# Fitting a minibinder to a Bet v I family protein

The surface this minibinder covered centers on one helix of its target, a Bet v I/Major latex protein domain-containing protein from flowering plants (Mesangiospermae). That helix displays hydrophobic side chains flanked by lysines. Beside it, the end of another helix and two loops add more hydrophobic surface, interspersed with charged residues.

Target sequence: MVAGSFSNDYESPIAVDRLWKAGVLDAHVLMPTLLPEFVASAGVVEGDGGVGTVKQFNFTEVVKEHGFVKDRVDVLDAENHVFKYSVVEGGLLGSRLKSYSYELKFEAAADGGSKGKLTVEYDTVDDSLLTGEEEGKLTFGLVAMMKALEGYLQANPALYA

Starting binder sequence: SELEKMTRAELRAKIAESKKLVPKHKKLWAEYMAINRQPGVDDVLRQNSALNAVEAKNEILHNPQIIRRARALLA

Here is the predicted structure of the unmutated complex.
């Protein structure tokens, strides 16, 4: 077992509150709507949306290594726009990773958009750290979602305003 | 918005440009999704084609909005 961590920065022309409402609070509603090619269905399976809530995302066959994931909300700090969650079932748990969790931080940019940082922390089953390719598999869905949100929210300026 | 700062000539040019971008990006989307669905494709290539497909879809969705808003400003 070895512990690892990696981060990716993200910029968006979308205001931070809009990204928070759409990309964090409503992600399970929007992902199957905006990315039906990759996400077959998603929803809350336990909880009311706050800390401790478990959400399930079911993927299409195009996402070959993930049939589904269940994510538990660990931190939901709307004031500072910090969202943390852990994978509690599915994905790479048990096969490649003993544990892994995500942190999304957003902040306002000077131009009216936002800056974000995605951090993944993990413990491997074996003694080998994730490769860059494997890291990409863990972040692909979030990157795709953020790109889709940019297009959707720019096309619909009143949504999540 | 940037559209509201444009002259009438610039708005007409923007409409013409956006009309061309929709079918262009529909073709790109189809090409990227075909790569993404291909059996045995390298994982990095699969991921990149999927992200490029998402970007192409954004252009498909965004450009009709530009056309509609530019036409409203010309009215």
């Amino acid at each position: 077992m070895v512990a690892g961590s990696f981060s990716n920065d993200y910029e968006s022309p979308i205001a931070v509150d809009r990204l928070w409402k759409a990309g964090v609070l409503d992600a399970h509603v929007l992902m199957p709507t905006l990315l039906p090619e990759f996400v077959a269905s998603a929803g809350v399976v336990e909880g009311d949306g706050g800390v401790g809530t478990v959400k399930q995302f079911n993927f299409t066959e195009v996402v070959k290594e993930h049939g589904f994931v269940k994510d538990r909300v660990d931190v939901l700090d709307a004031e500072n726009h910090v969202f943390k969650y852990s994978v509690v079932e599915g994905g790479l748990l048990g096969s490649r990773l003993k544990s892994y969790s995500y942190e999304l931080k957003f902040e306002a940019a000077a131009d009216g958009g936002s800056k974000g940082k995605l951090t993944v922390e993990y413990d491997t089953v074996d003694d080998s750290l994730l490769t860059g390719e494997e890291e990409g598999k863990l972040t692909f869905g979030l990157v795709a979602m953020m790109k889709a949100l940019e297009g959707y929210l720019q096309a619909n300026p009143a949504l999540y305003a | 918005s940037e559209l509201e700062k444009m002259t009438r000539a610039e708005l007409r040019a923007k409409i013409a440009e956006s009309k061309k971008l929709v079918p262009k990006h529909k073709k790109l989307w189809a090409e990227y999704m075909a790569i993404n669905r291909q059996p045995g494709v390298d994982d990095v290539l699969r991921q990149n084609s999927a992200l490029n497909a998402v970007e192409a879809k954004n252009e498909i969705l965004h450009n009709p909005q530009i056309i509609r808003r530019a036409r409203a400003l010309l009215a």

The 75-residue binder met this surface mainly through its second helix. Binder residues A50, L51 and V54 lay over the hydrophobic middle, while D43, E55 and K57 formed salt bridges with the target's K137, K147 and E37, respectively. From the binder's first helix, W29 and M33 also reached target E37.

All structures and binding effects here were computed, not measured, and come from assessing the interfaces of predicted complexes. Each variant was built on and compared with the parent sequence, meaning the best design at that point.

## 1. A50R

A50R was expected to weaken binding. In the parent sequence, this small alanine on the binder's second helix sat against the target's F38 and F140. With arginine there, the binder could not be placed reliably on the target, so there were no new contacts to interpret. A charged group probably made a poor neighbor for this hydrophobic patch, and A50 stayed.

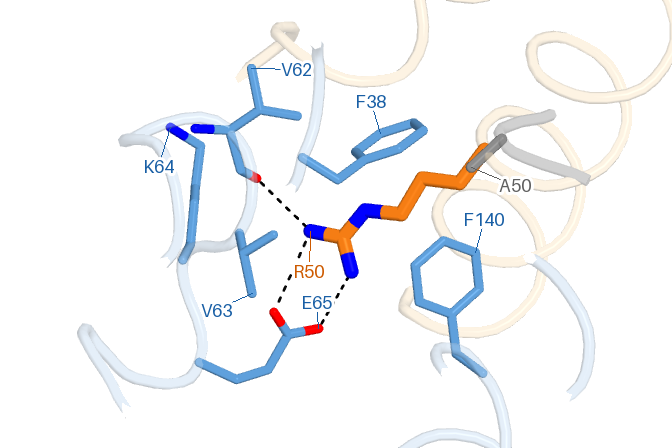
A50R near target F38 and F140, with the old side chain in gray, the new one in orange and target residues in blue. These views use one predicted model apiece and draw its polar contacts as dashes; the text follows the consensus of the predictions, so the two can differ.

## 2. K57L

With K57L, predicted binding weakened sharply. Binder K57, farther along the second helix, had formed a salt bridge with E37 in a target loop. Leucine has no charge to offer a glutamate, and the variant gave no trustworthy binding arrangement. The lost charge pairing was a plausible cause. The mutation was dropped.

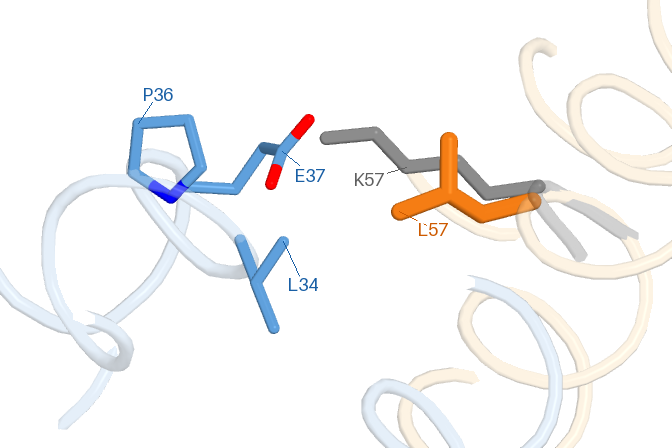
K57L, overlaid on the parent's pose, beside target L34, P36 and E37.

## 3. V44N

Judged against the parent sequence, V44N conferred essentially no change in predicted binding. Near the start of the binder's second helix, valine and asparagine both rested against target E133. Since a hydrophobic and a polar side chain did about equally well, this contact seemed undemanding. The parent sequence kept V44.

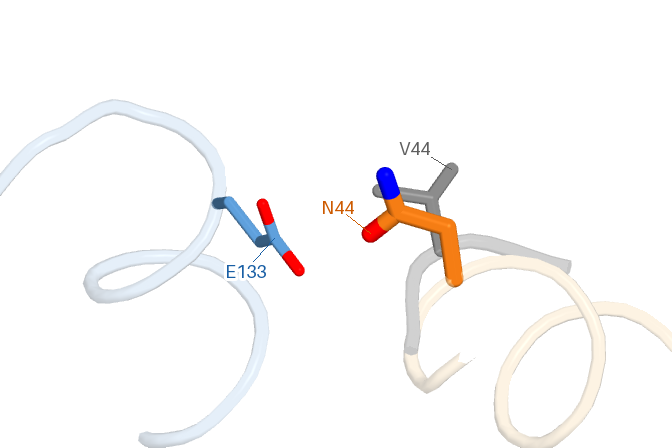
V44N next to target E133.

## 4. H62I

H62I was predicted to improve binding. Toward the far end of the binder's second helix, histidine had touched target Q154. Isoleucine kept that contact and also settled against target G151. Glycine leaves a helix's backbone exposed, and a branched hydrophobic side chain may have covered that spot more snugly than a polar ring. H62I was carried forward.

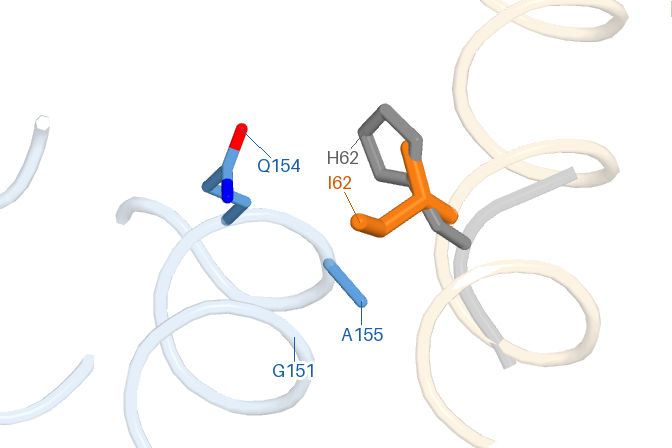
H62I facing target G151, Q154 and A155.

## 5. R46T

With R46T, modelled binding weakened. Arginine, early in the binder's second helix, had lain against K64 in a target loop. Threonine formed a hydrogen bond with that lysine instead, and binder N36 gained a contact with target V62.

Removing a positive charge near a lysine while adding a hydrogen bond sounds favorable, so the contacts did not explain the result. R46 was retained.

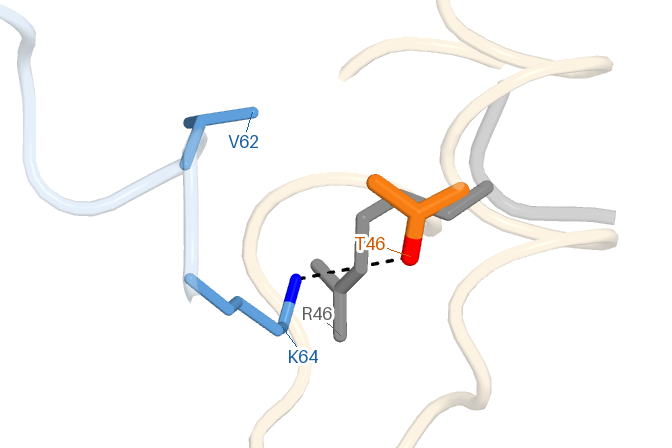
R46T beside target V62 and K64.

## 6. K57Y

Compared with the parent sequence, K57Y conferred greatly diminished binding in the prediction. In this parent, binder K57 both paired with target E37 and donated a hydrogen bond to the backbone of target L34. The tyrosine variant's position on the target was too uncertain to read. A bulky, neutral ring presumably could not stand in for a flexible chain with a charged tip, and lysine stayed.

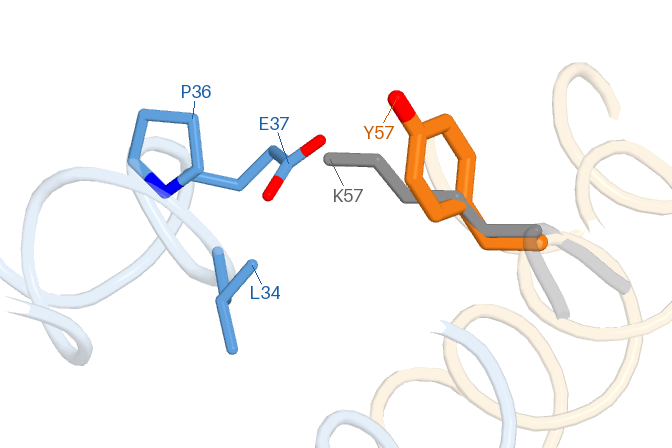
K57Y, superimposed on the parent's pose, with target L34, P36 and E37.

## 7. K57E

K57E was expected to weaken binding. The binder lysine's links to target E37 and the L34 backbone disappeared, and glutamate found no lasting partner. Reversing the charge likely turned attraction to E37 into repulsion, although the contacts did not reveal why this cost less than leucine or tyrosine. The parent sequence was unchanged.

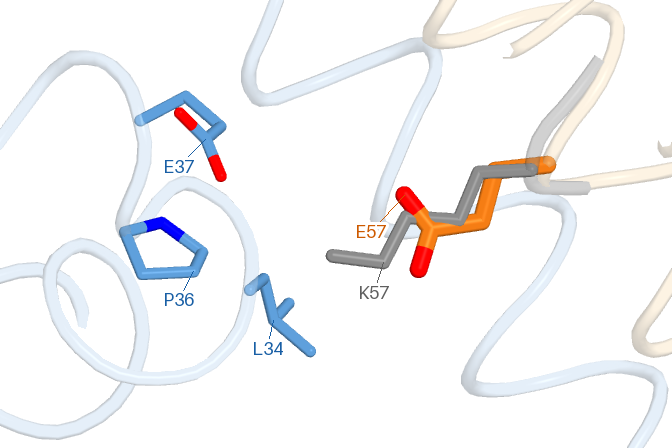
K57E near target L34, P36 and E37.

## 8. R37H and R46K

With R37H and R46K together, predicted binding held steady. On the binder's first helix, R37 had only grazed target E37 and V62, whereas histidine made firmer contact with V62. On the second helix, lysine at 46 gave up arginine's contact with target K64 and merely brushed V62.

A gain may have offset a loss, or both mutations may have mattered little. Neither was kept.

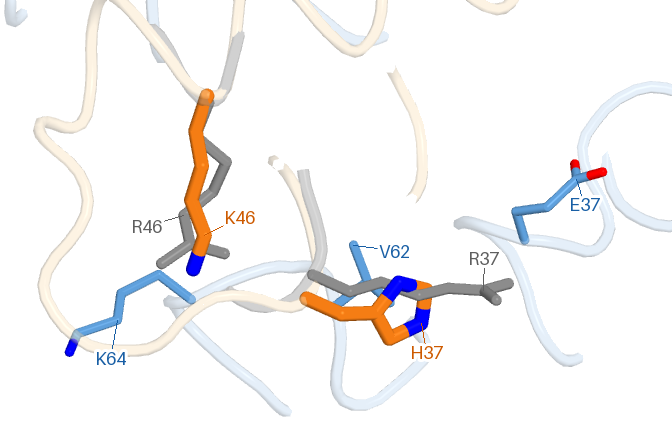
R37H and R46K with target E37, V62 and K64.

## 9. A50F

Judged against the parent sequence, A50F conferred greatly improved predicted binding. Alanine had reached only the target's F38 and F140. Phenylalanine kept both and extended to target L35, E37 and A144, spanning the space between loop and helix.

The ring probably filled a hydrophobic hollow that alanine had left partly empty, which suggests that arginine's trouble here was more than bulk. The gain came even though binder W29 lost contact with target E37, binder M33 left target F38, and binder K57 lost its hydrogen bond to target L34. A50F joined the parent sequence.

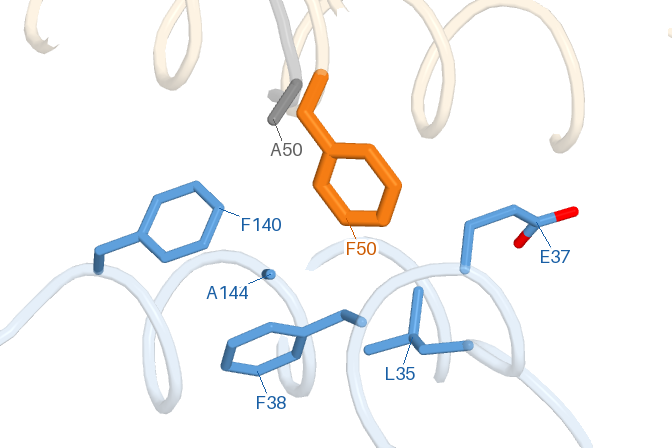
A50F among target L35, E37, F38, F140 and A144.

## 10. Q47L

Q47L was expected to leave binding about as it was. One helical turn before F50, binder Q47 had contacted target K137 and F140. Leucine touched only F140, and binder D42 no longer sat near the like-charged target E133. Neither the added hydrophobicity nor that separation of charges brought a net benefit, so Q47 remained.

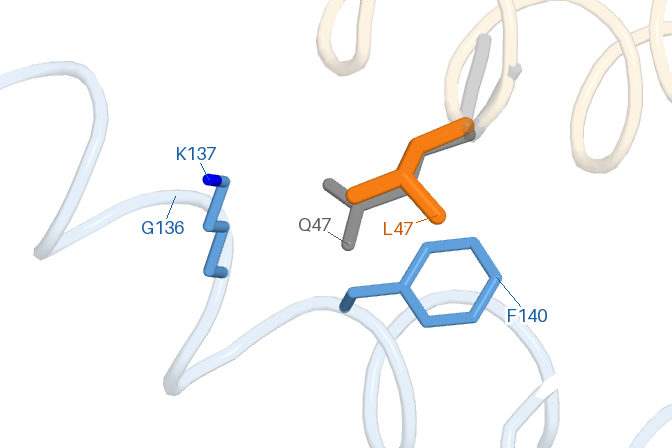
Q47L beside target G136, K137 and F140.

## 11. Q65S

With Q65S, computed binding improved. At the far end of the interface, the binder's glutamine had scarcely reached target A155. Serine sat against that alanine and formed a hydrogen bond with its backbone, something a short side chain with a hydroxyl can do at close range.

Elsewhere, binder V54 gained contact with target L35, and binder K57 engaged target E37 and the L34 backbone. Part of the benefit may therefore have come from better seating of the whole helix. Q65S was carried forward.

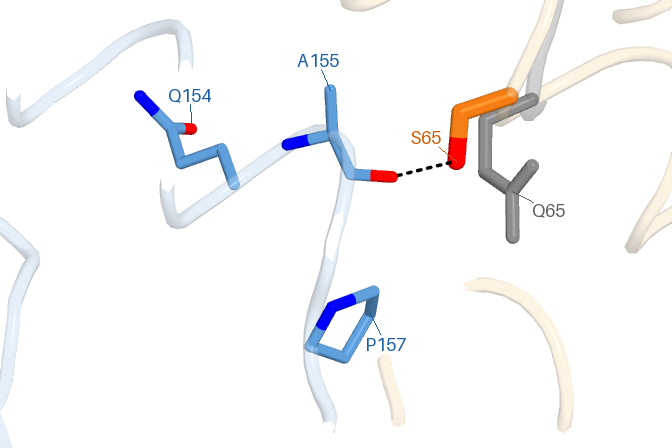
Q65S near target Q154, A155 and P157.

## 12. Q47M

Relative to the parent sequence, Q47M conferred no real change in predicted binding. Binder Q47 touched target F140 in this parent, and methionine reached target K137 as well. Like leucine, it apparently covered the F140 ring no more usefully than glutamine did. The mutation was not kept.

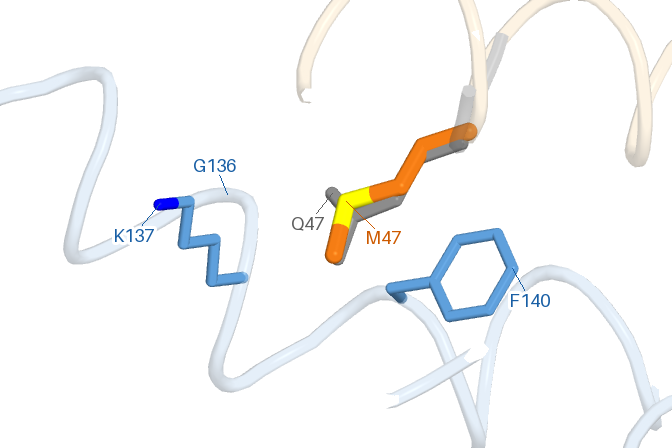
Q47M alongside target G136, K137 and F140.

## 13. K57Y with F50 and S65 in place

K57Y was predicted to weaken binding severely in this parent too. Tyrosine made no consistent contact with the target, forfeiting lysine's salt bridge to target E37 and hydrogen bond to the L34 backbone. Binder V54 also lost touch with target L35. The improvements elsewhere had evidently not made tyrosine tolerable, and K57 stayed.

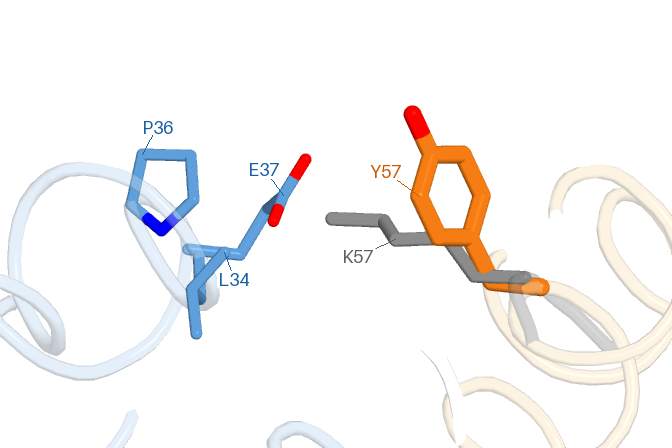
K57Y opposite target L34, P36 and E37.

## 14. N36V and P64Q

With N36V and P64Q together, predicted binding improved. On the binder's first helix, N36 had just skimmed target V62, while valine nestled against both V62 and V63. Binder R46 and F50 also gained contact with target V63. Position 64, on the binder's second helix, had no persistent target contact as either proline or glutamine.

Valine suits a hydrophobic loop, and replacing proline can make a helix more regular, but neither mutation was tried alone, so neither can take the credit. Meanwhile, binder V54 lost target L35, and binder K57 lost its links to target L34 and E37. Both mutations entered the parent sequence.

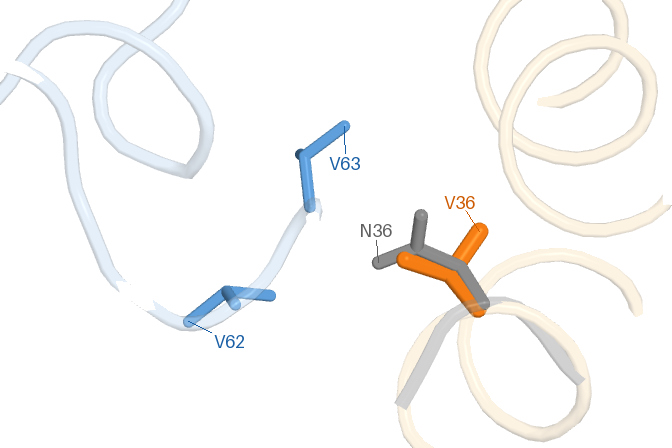
N36V next to target V62 and V63.

## 15. V54Y

Judged against the parent sequence, V54Y conferred diminished binding in the model. Valine, in the middle of the binder's second helix, had fitted against target K147 and A148. Tyrosine kept K147, exchanged A148 for L35, and formed hydrogen bonds with target E37 and the L34 backbone.

However, binder V36 lost target V62 and binder I62 lost target G151. The large ring may have made its local contacts by shifting the binder away from more distant ones. V54 was retained.

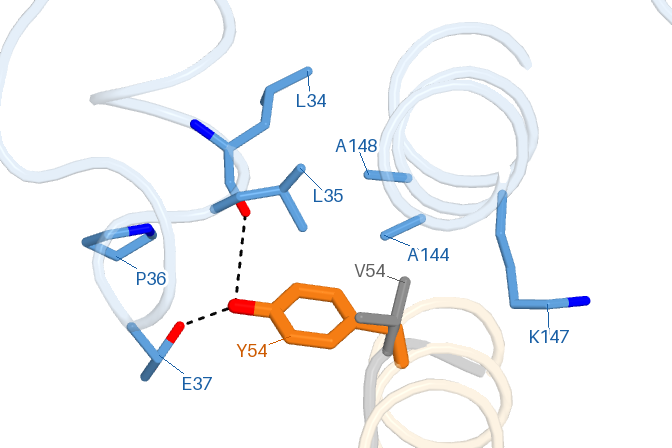
V54Y among target L34, L35, E37, K147 and A148.

## 16. W29H and Q47M

W29H and Q47M together were expected to leave binding much the same. W29, on the binder's first helix, had only a glancing contact with target E37, and histidine held none. Methionine at binder position 47 kept target F140 and added K64 and K137. The result matched that of Q47M alone, suggesting that the tryptophan contributed little in this parent. Neither mutation was adopted.

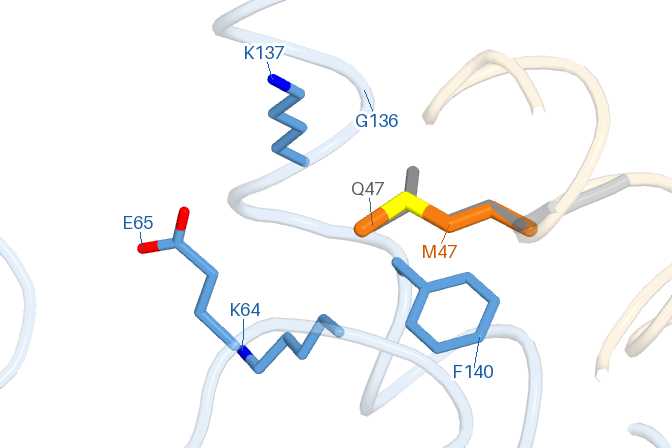
Q47M with target K64, K137 and F140.

## The best design

Variant 14 ranked highest, combining N36V, A50F, H62I, P64Q and Q65S. It was predicted to bind far better than the starting design, and its interface was modelled with confidence.

Final binder sequence: SELEKMTRAELRAKIAESKKLVPKHKKLWAEYMAIVRQPGVDDVLRQNSFLNAVEAKNEILINQSIIRRARALLA

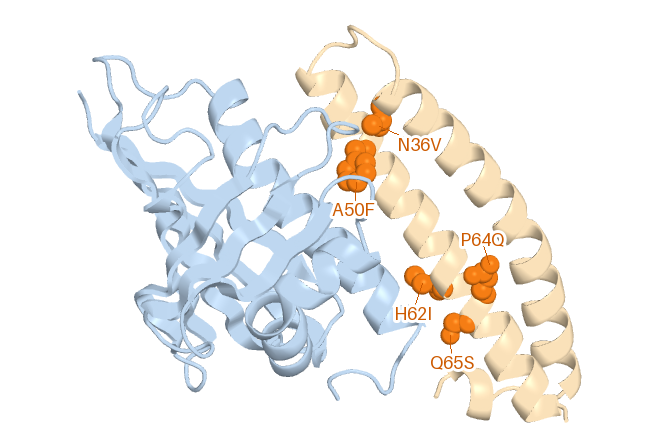
The whole final complex, with the target in pale blue, the binder in pale orange and side chains that differ from the start as orange spheres.

## What this target wants from a binder

The predictions favored a helix with a hydrophobic center. The clearest gain came from phenylalanine at binder position 50, which ended up among target L35, F38, V63 and F140. Beside it, binder L51, which was never varied, covered target F140, V143, A144 and K147, and a compact valine at 54 met target K147 and A148.

Farther out, the models preferred a branched hydrophobic residue at binder position 62, over target G151, and a small hydrogen-bonding residue at 65, by the target A155 backbone. Valine at 36, facing target V62 and V63, was favored jointly with glutamine at 64. Binder D43 and E55 supplied salt bridges to target K137 and K147, and binder N58 hydrogen-bonded to the K147 backbone, though their importance went untested. Binder positions 44 and 47 tolerated the polar and hydrophobic residues tried.

The predictions argued against arginine at binder position 50, tyrosine at 54 and threonine at 46, the latter two despite new hydrogen bonds. They also consistently favored keeping lysine at 57. Its salt bridge to target E37 was absent from the final model and may not be the whole reason, but leucine, tyrosine and glutamate there all weakened predicted binding.